The target is an NAD-dependent epimerase/dehydratase from Actinomycetes.

Target sequence: MRMTVFGATGGIGSHVVRQALDRGFTVTAVVRDPVRLDVRHSALEVTTVSTLDDADALAPVVRGSDAVLSGVGPRGRHDGPVASTATRAILRAMHAESVRRLVAVSAAPVGPTPDGDSFLNRRIVLPAISALLKDLYADLRAMEHAMANSPAQWTVVRPPKLVNKPLTGRYRSAIGSNVARGYTISRADVAHAMLDAVGDPATIYRAIGIAY

Starting minibinder sequence: GSEFLDALDDLFQGLSSEDQLEFVLKFLEFMAEALEEVENADKNPDITEDDVKEFREFVKLVRERVKEVKKKFQ

Computed backbone of the complex, before any changes:
């Protein structure tokens, strides 16, 4: 199986590249600065692009892939709509090259509040954070909307607060919902969930909540 | 402290001083709105004893972070 990974130098994307190679996949890592990707492997191809908003430039990058995985997202409040902009171009490139499978990263606050979530989170913390980070979540909602209105066989993974802990492969997941009282997950385990979703038909056209 | 409050505090500590002020003000706003619901938690099955305990811990955390933010803007 061949995979094209966008956001390959990002916190989640770098874990996707490493874990895909460890699983025996062939990977095309899409980067803006190849020096930032500190991975060498015989099954790894690194492709440099100047921008992620030009579908014509991205079409050759996705050509021949069985799946596309994207870790592209805003890093802060002032990054602008990087996730939705990149995802629209990726979707157009995938359509032009007849590549159908997409797995992307969103965030838990974009999804519904699950049954059994804490009162503190649903009544106080989530509303406050949503107000503070409204532009970040608006970008992720626009990304999800673009995916939902595309012909792609998409999955979005919606993690809560990301931490830098080792891969465990042990976390809760919920198709179509967020995980109740789920507060953190490592970037490595988000990548694990993304890779597991690629070959799981139950995740097509679904959002997947994950958390410890 | 709970894992939830620890994760929240870690998020808070990563914010700029201006964002920390906005964050605290939003928490105080929503805390004030929820106070009656918490005072009447025994009459609401959607609010558990653990929720009330977590709310009290949250109030303590916000009070400490208000003190810190006030020092930054003196």
């Amino acid at each position: 199986m061949r995979m094209t990974v966008f956001g390959a130098t990002g916190g989640i994307g770098s874990h996707v590249v490493r874990q895909a190679l460890d699983r025996g996949f062939t990977v095309t890592a899409v980067v803006r600065d190849p020096v930032r990707l500190d991975v060498r492997h015989s099954a790894l191809e690194v492709t440099t692009v100047s921008t992620l908003d030009d579908a014509d430039a991205l079409a050759p990058v996705v050509r021949g892939s069985d799946a596309v995985l994207s870790g592209v997202g805003p890093r802060g409040r002032h990054d602008g709509p990087v996730a939705s902009t990149a995802t629209r171009a990726i979707l157009r490139a995938m359509h032009a090259e007849s590549v159908r499978r997409l797995v992307a990263v969103s965030a838990a606050p974009v999804g519904p509040t699950p049954d059994g979530d804490s009162f503190l989170n649903r009544r106080i913390v989530l509303p406050a954070i949503s107000a503070l980070l409204k532009d970040l979540y608006a970008d992720l909602r626009a990304m999800e909307h673009a995916m939902a209105n595309s012909p792609a066989q998409w999955t979005v993974v919606r993690p809560p607060k990301l931490v830098n802990k080792p891969l465990t492969g042990r976390y809760r997941s919920a198709i179509g919902s967020n995980v109740a009282r789920g507060y953190t997950i490592s970037r490595a385990d988000v990548a694990h969930a993304m890779l597991d979703a690629v070959g799981d038909p139950a995740t097509i056209y679904r959002a997947i909540g994950i958390a410890y | 402290g709970s894992e939830f409050l620890d994760a929240l505090d870690d998020l808070f500590q990563g914010l700029s001083s201006e964002d920390q002020l906005e964050f605290v003000l939003k928490f105080l706003e929503f805390m004030a709105e929820a106070l009656e619901e918490v005072e009447n938690a025994d009459k609401n099955p959607d609010i558990t004893e653990d929720d009330v305990k977590e709310f009290r811990e949250f109030v303590k955390l916000v009070r400490e972070r208000v003190k810190e933010v006030k020092k930054k803007f003196q």

All structures and outcomes here are computed, so the rankings reflect predictions rather than measured affinities.

## F23D

Q: What happens when F23D puts aspartate in the binder's second helix?

A: The mutant ranks far lower than the starting design. F23 rests against target I129 and L132, whereas with D23 the binder cannot be placed reliably. Burying a charge against these hydrophobic residues is probably costly. The start remains the best design so far.

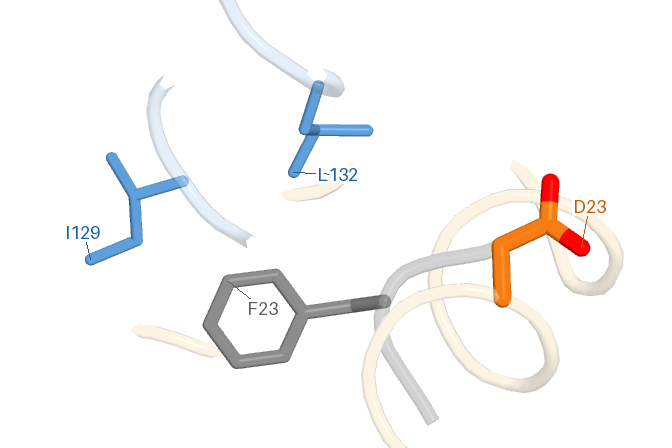
F23D, overlaid on the earlier pose near target I129 and L132, with the old side chain gray, the new one orange and target residues blue. Dashes in these pictures mark polar contacts in a single prediction; a bond that most other predictions lack is treated as absent in the text.

## A34K

Q: How does A34K, further along helix 2, compare with the start?

A: It is predicted to destabilize the complex and is dropped. Lysine touches target R123 and I124, as alanine does, but brings a positive charge near R123, and binder E33 loses its salt bridge to that arginine. Repulsion is a likely cause.

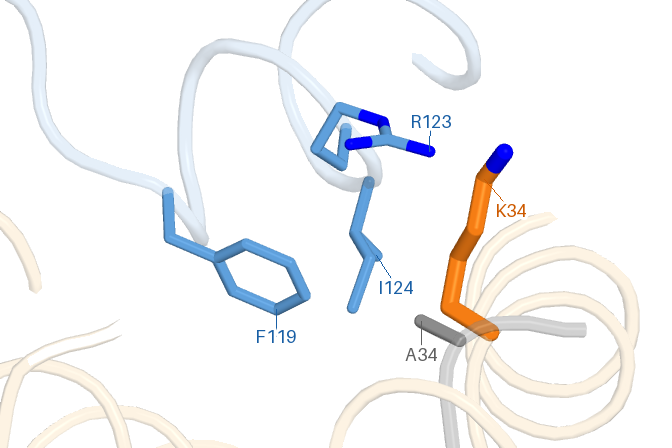
A34K beside target F119, R123 and I124.

## E22M

Q: What comes of E22M, which removes a charge from helix 2?

A: The ranking is about the same, so E22 stays. A salt bridge to target R77 gives way to nonpolar contact with target L132, while binder D10 loses hold of target K161. The gain and losses may offset each other.

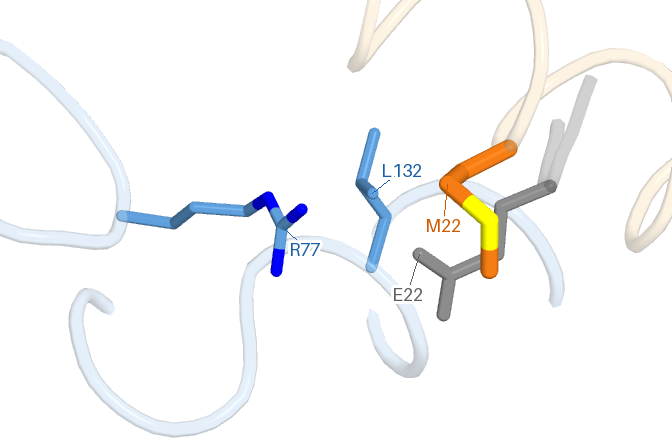
E22M with target R77 and L132.

## L8Y

Q: How does L8Y, an aromatic replacement in helix 1, fare?

A: It is roughly level with the start and is not kept. Leucine meets target V125, while tyrosine finds no lasting partner. Elsewhere, binder E3 gains a hydrogen bond to target T184, which may compensate.

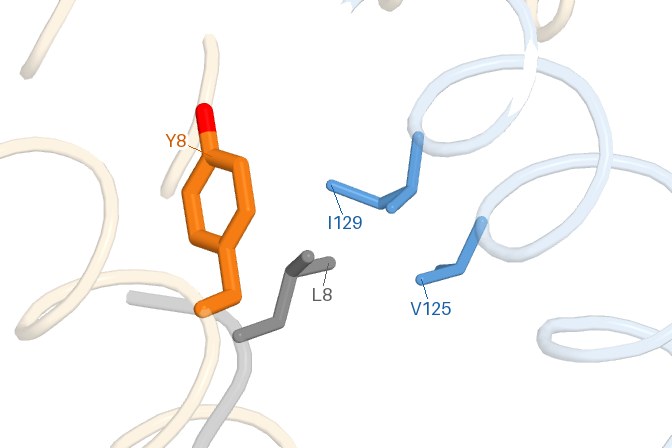
L8Y near target V125 and I129.

## L15V

Q: Does L15V, in the loop between the first two helices, matter?

A: The mutant is inferior by the score, so L15 stays. Neither side chain contacts the target consistently, yet binder L8 separates from target V125 and binder D10 loses its salt bridge to target K161. Leucine may help position helix 1.

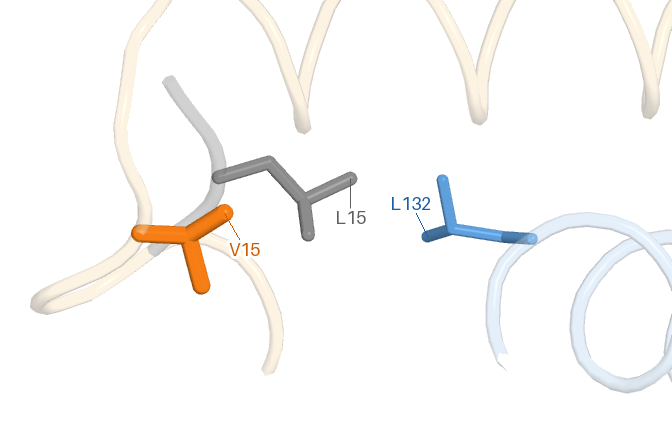
L15V and target L132.

## F30Q

Q: What follows when F30Q places an amide in helix 2?

A: The score hardly moves, and the edit is set aside. Glutamine preserves the ring's contacts with target I124, P127 and A128. It adds a hydrogen bond to target R123, which loses its salt bridge with binder E33. A ring appears dispensable here.

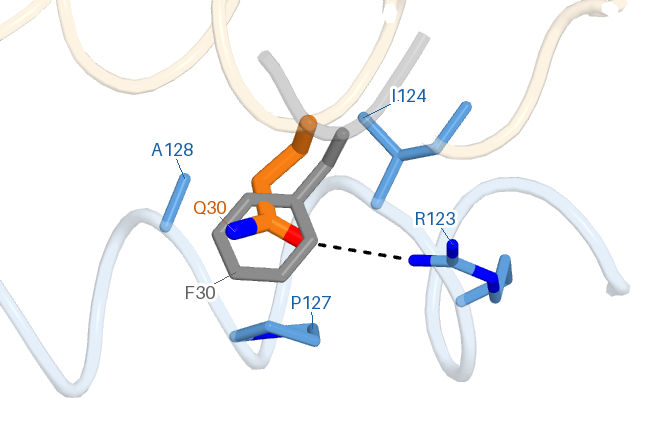
F30Q among target R123, I124, P127 and A128.

## D51W

Q: Where does D51W, in helix 3, rank?

A: It ranks far lower than the start and is discarded. Aspartate forms a hydrogen bond to the backbone of target F119 and a salt bridge to target R181. Tryptophan still touches F119 but makes neither polar link, suggesting that bulk cannot substitute for them.

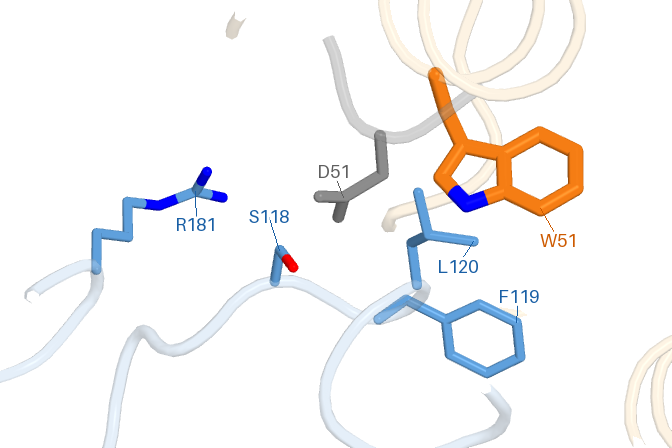
D51W with target S118, F119, L120 and R181.

## L15A

Q: What does L15A do in the binder's first loop?

A: It is predicted to destabilize the complex greatly and is rejected. Alanine, like leucine, has no persistent target partner. As with valine, binder L8 leaves target V125 and the salt bridge from binder D10 to target K161 disappears. The penalty grows as the side chain shrinks, which fits a structural role for leucine.

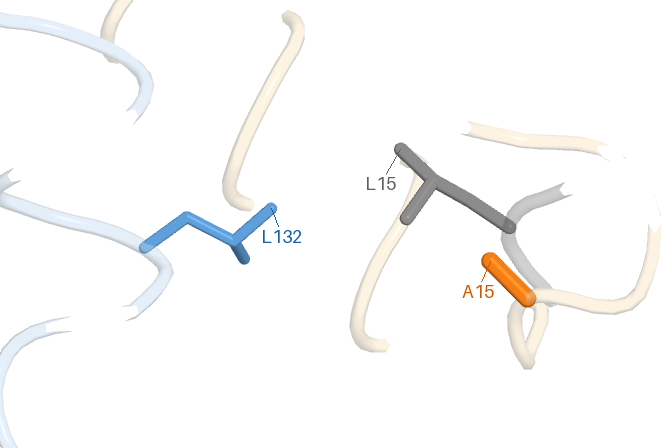
L15A and target L132.

## E3L

Q: How does the design respond to E3L, early in helix 1?

A: Its rank is essentially unchanged, leaving the start as the best design so far. Glutamate only grazes target Y183, and leucine makes no regular contact. Several contacts shift elsewhere, with no evident net effect.

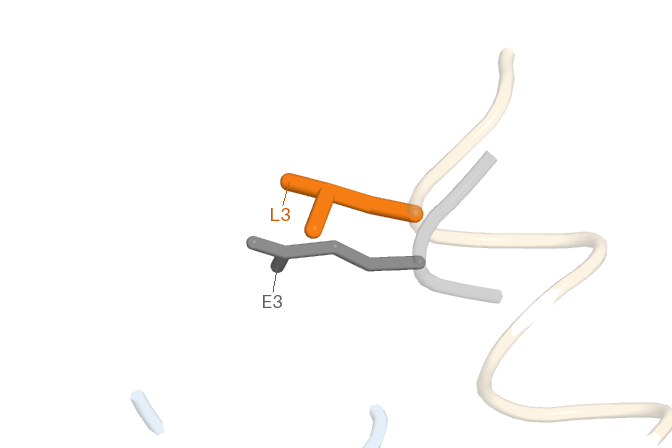
E3L, with no target residue near enough to draw.

## L11F

Q: What is the effect of L11F in helix 1?

A: The edit is predicted to stabilize the complex and is carried forward. Leucine lies against target I129 and K161; phenylalanine keeps K161 and reaches target L133. Binder F23 also gains contact with target A128. The larger ring probably fills this mostly nonpolar patch more fully.

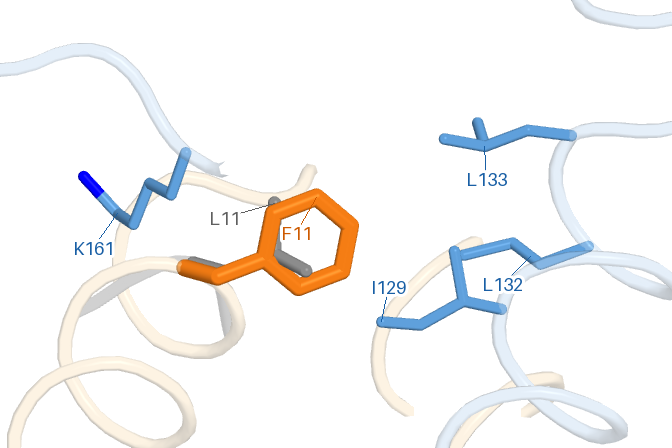
L11F among target I129, L132, L133 and K161.

## F27L

Q: With L11F in place, how does F27L in helix 2 fare?

A: It ranks higher and becomes the best design so far. Both side chains touch target V125 and A128, and binder D51 loses its hydrogen bond to the target F119 backbone. These contacts do not explain the gain.

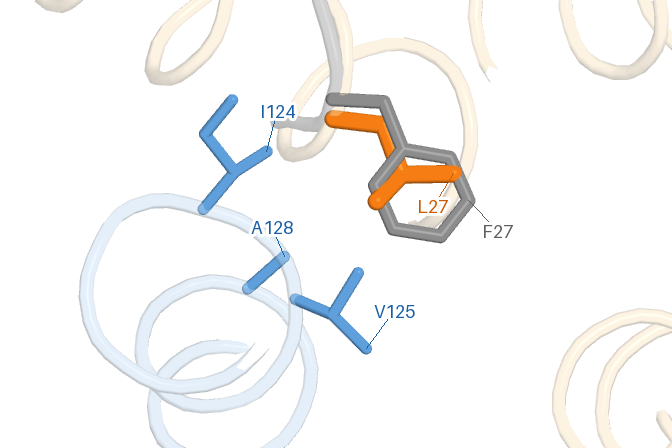
F27L beside target I124, V125 and A128.

## F4L

Q: What happens when F4L, in helix 1, joins L11F+F27L?

A: This mutant is superior by the score, so the edit is kept. Leucine retains the ring's contacts with target L120, N121 and Y183, though both it and binder L27 lose target V125. Binder L5 now reaches target L120, binder K26 meets target L132, and D51 regains its hydrogen bond. The smaller side chain may let the binder settle more closely.

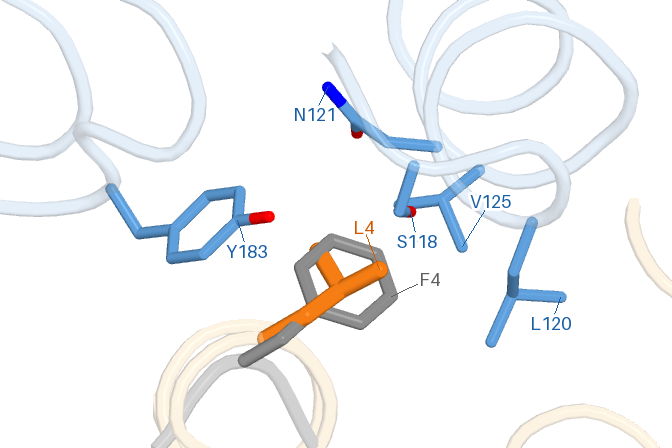
F4L with target S118, L120, N121, V125 and Y183.

## F55Y

Q: Does F55Y, which adds a hydroxyl in helix 3, change the ranking?

A: It roughly ties with F4L+L11F+F27L and is not adopted. Either ring sits against target I124, and the hydroxyl makes no hydrogen bond to the target. Binder M31 gains contact with I124 as binder L5 loses target L120.

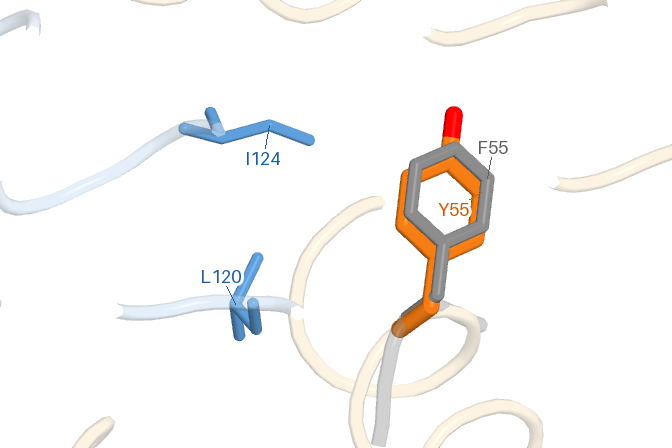
F55Y near target L120 and I124.

## E3V

Q: How does E3V, in helix 1, compare with the best design so far?

A: The two rank about equally, so E3 stays. Glutamate now leans on target Y183, whereas valine merely brushes it. That contact seems to contribute little.

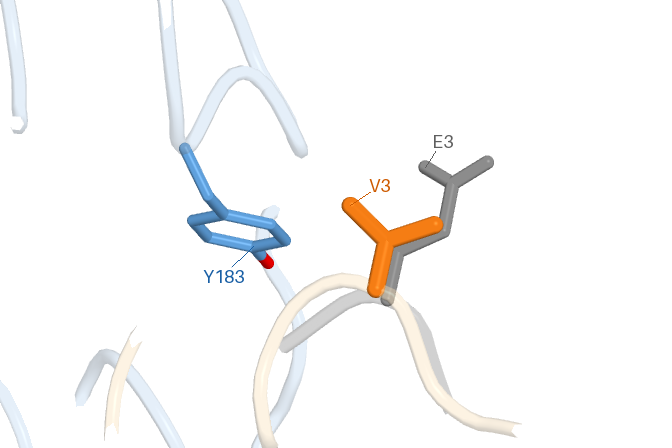
E3V beside target Y183.

## E3Y

Q: What does E3Y do at the same position?

A: It makes no appreciable difference to the score and is left out. Despite its size, tyrosine makes only glancing contact with target Y183, less than glutamate does. Together with leucine and valine, it suggests a tolerant position at the interface's edge.

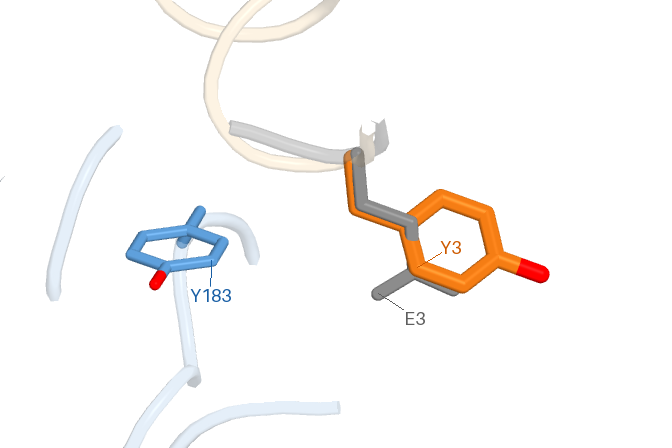
E3Y beside target Y183.

## E22K

Q: What results from E22K, a charge reversal in helix 2?

A: The mutant ranks alongside the best design so far and is not retained. Glutamate pairs with target R77 and touches target L132; lysine loses both interactions and puts a like charge near R77. As with E22M, the salt bridge appears expendable, perhaps because water screens charges there.

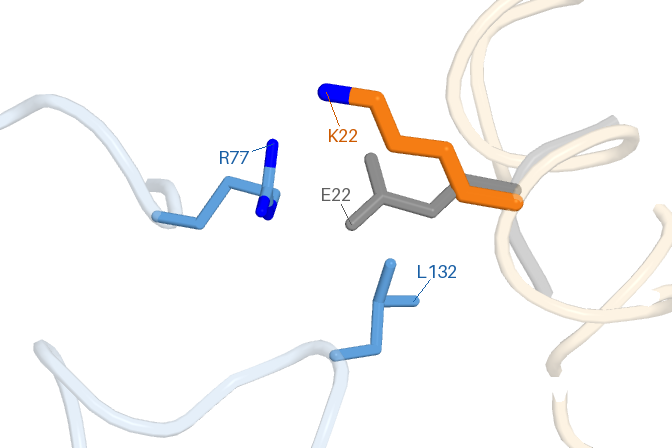
E22K with target R77 and L132.

## The resulting design

The best design overall is F4L+L11F+F27L, which ranks far higher than the start and has a confidently predicted interface.

Final sequence: GSELLDALDDFFQGLSSEDQLEFVLKLLEFMAEALEEVENADKNPDITEDDVKEFREFVKLVRERVKEVKKKFQ

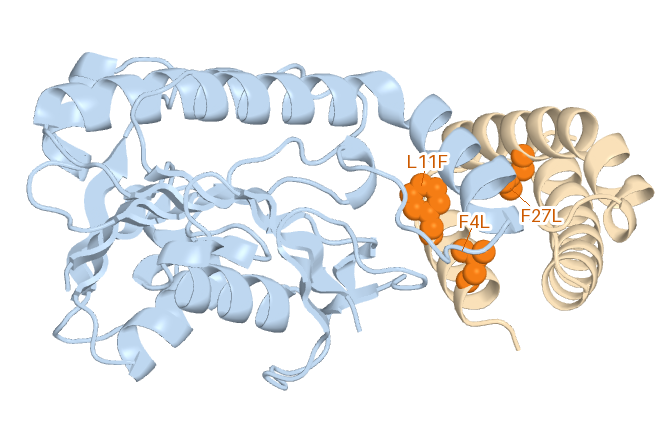
The whole final complex, with the target pale blue, the binder pale orange and the side chains of F4L+L11F+F27L as orange spheres.

## What this target wants

The predictions favor a largely hydrophobic binder face along the target's helical stretch from F119 to L133. Binder F11 and F23 cover the patch around target I129 and L132, while binder F55 and F58 meet target I124. The preferred size varies by site: phenylalanine outranks leucine at binder position 11, but leucine outranks phenylalanine at positions 4 and 27.

They also favor keeping binder D51, which accepts a hydrogen bond from the target F119 backbone, and the small A34 beside target R123. In the binder's loop, L15 is preferred over shorter side chains, and it touches target L132 in the final design.

By these predictions, the things to avoid in the binder are a negative charge at position 23, a long positive side chain at 34, a bulky ring at 51 and a trimmed side chain at 15. Positions 3, 8, 22, 30 and 55 tolerate the replacements tried, with no clear predicted benefit.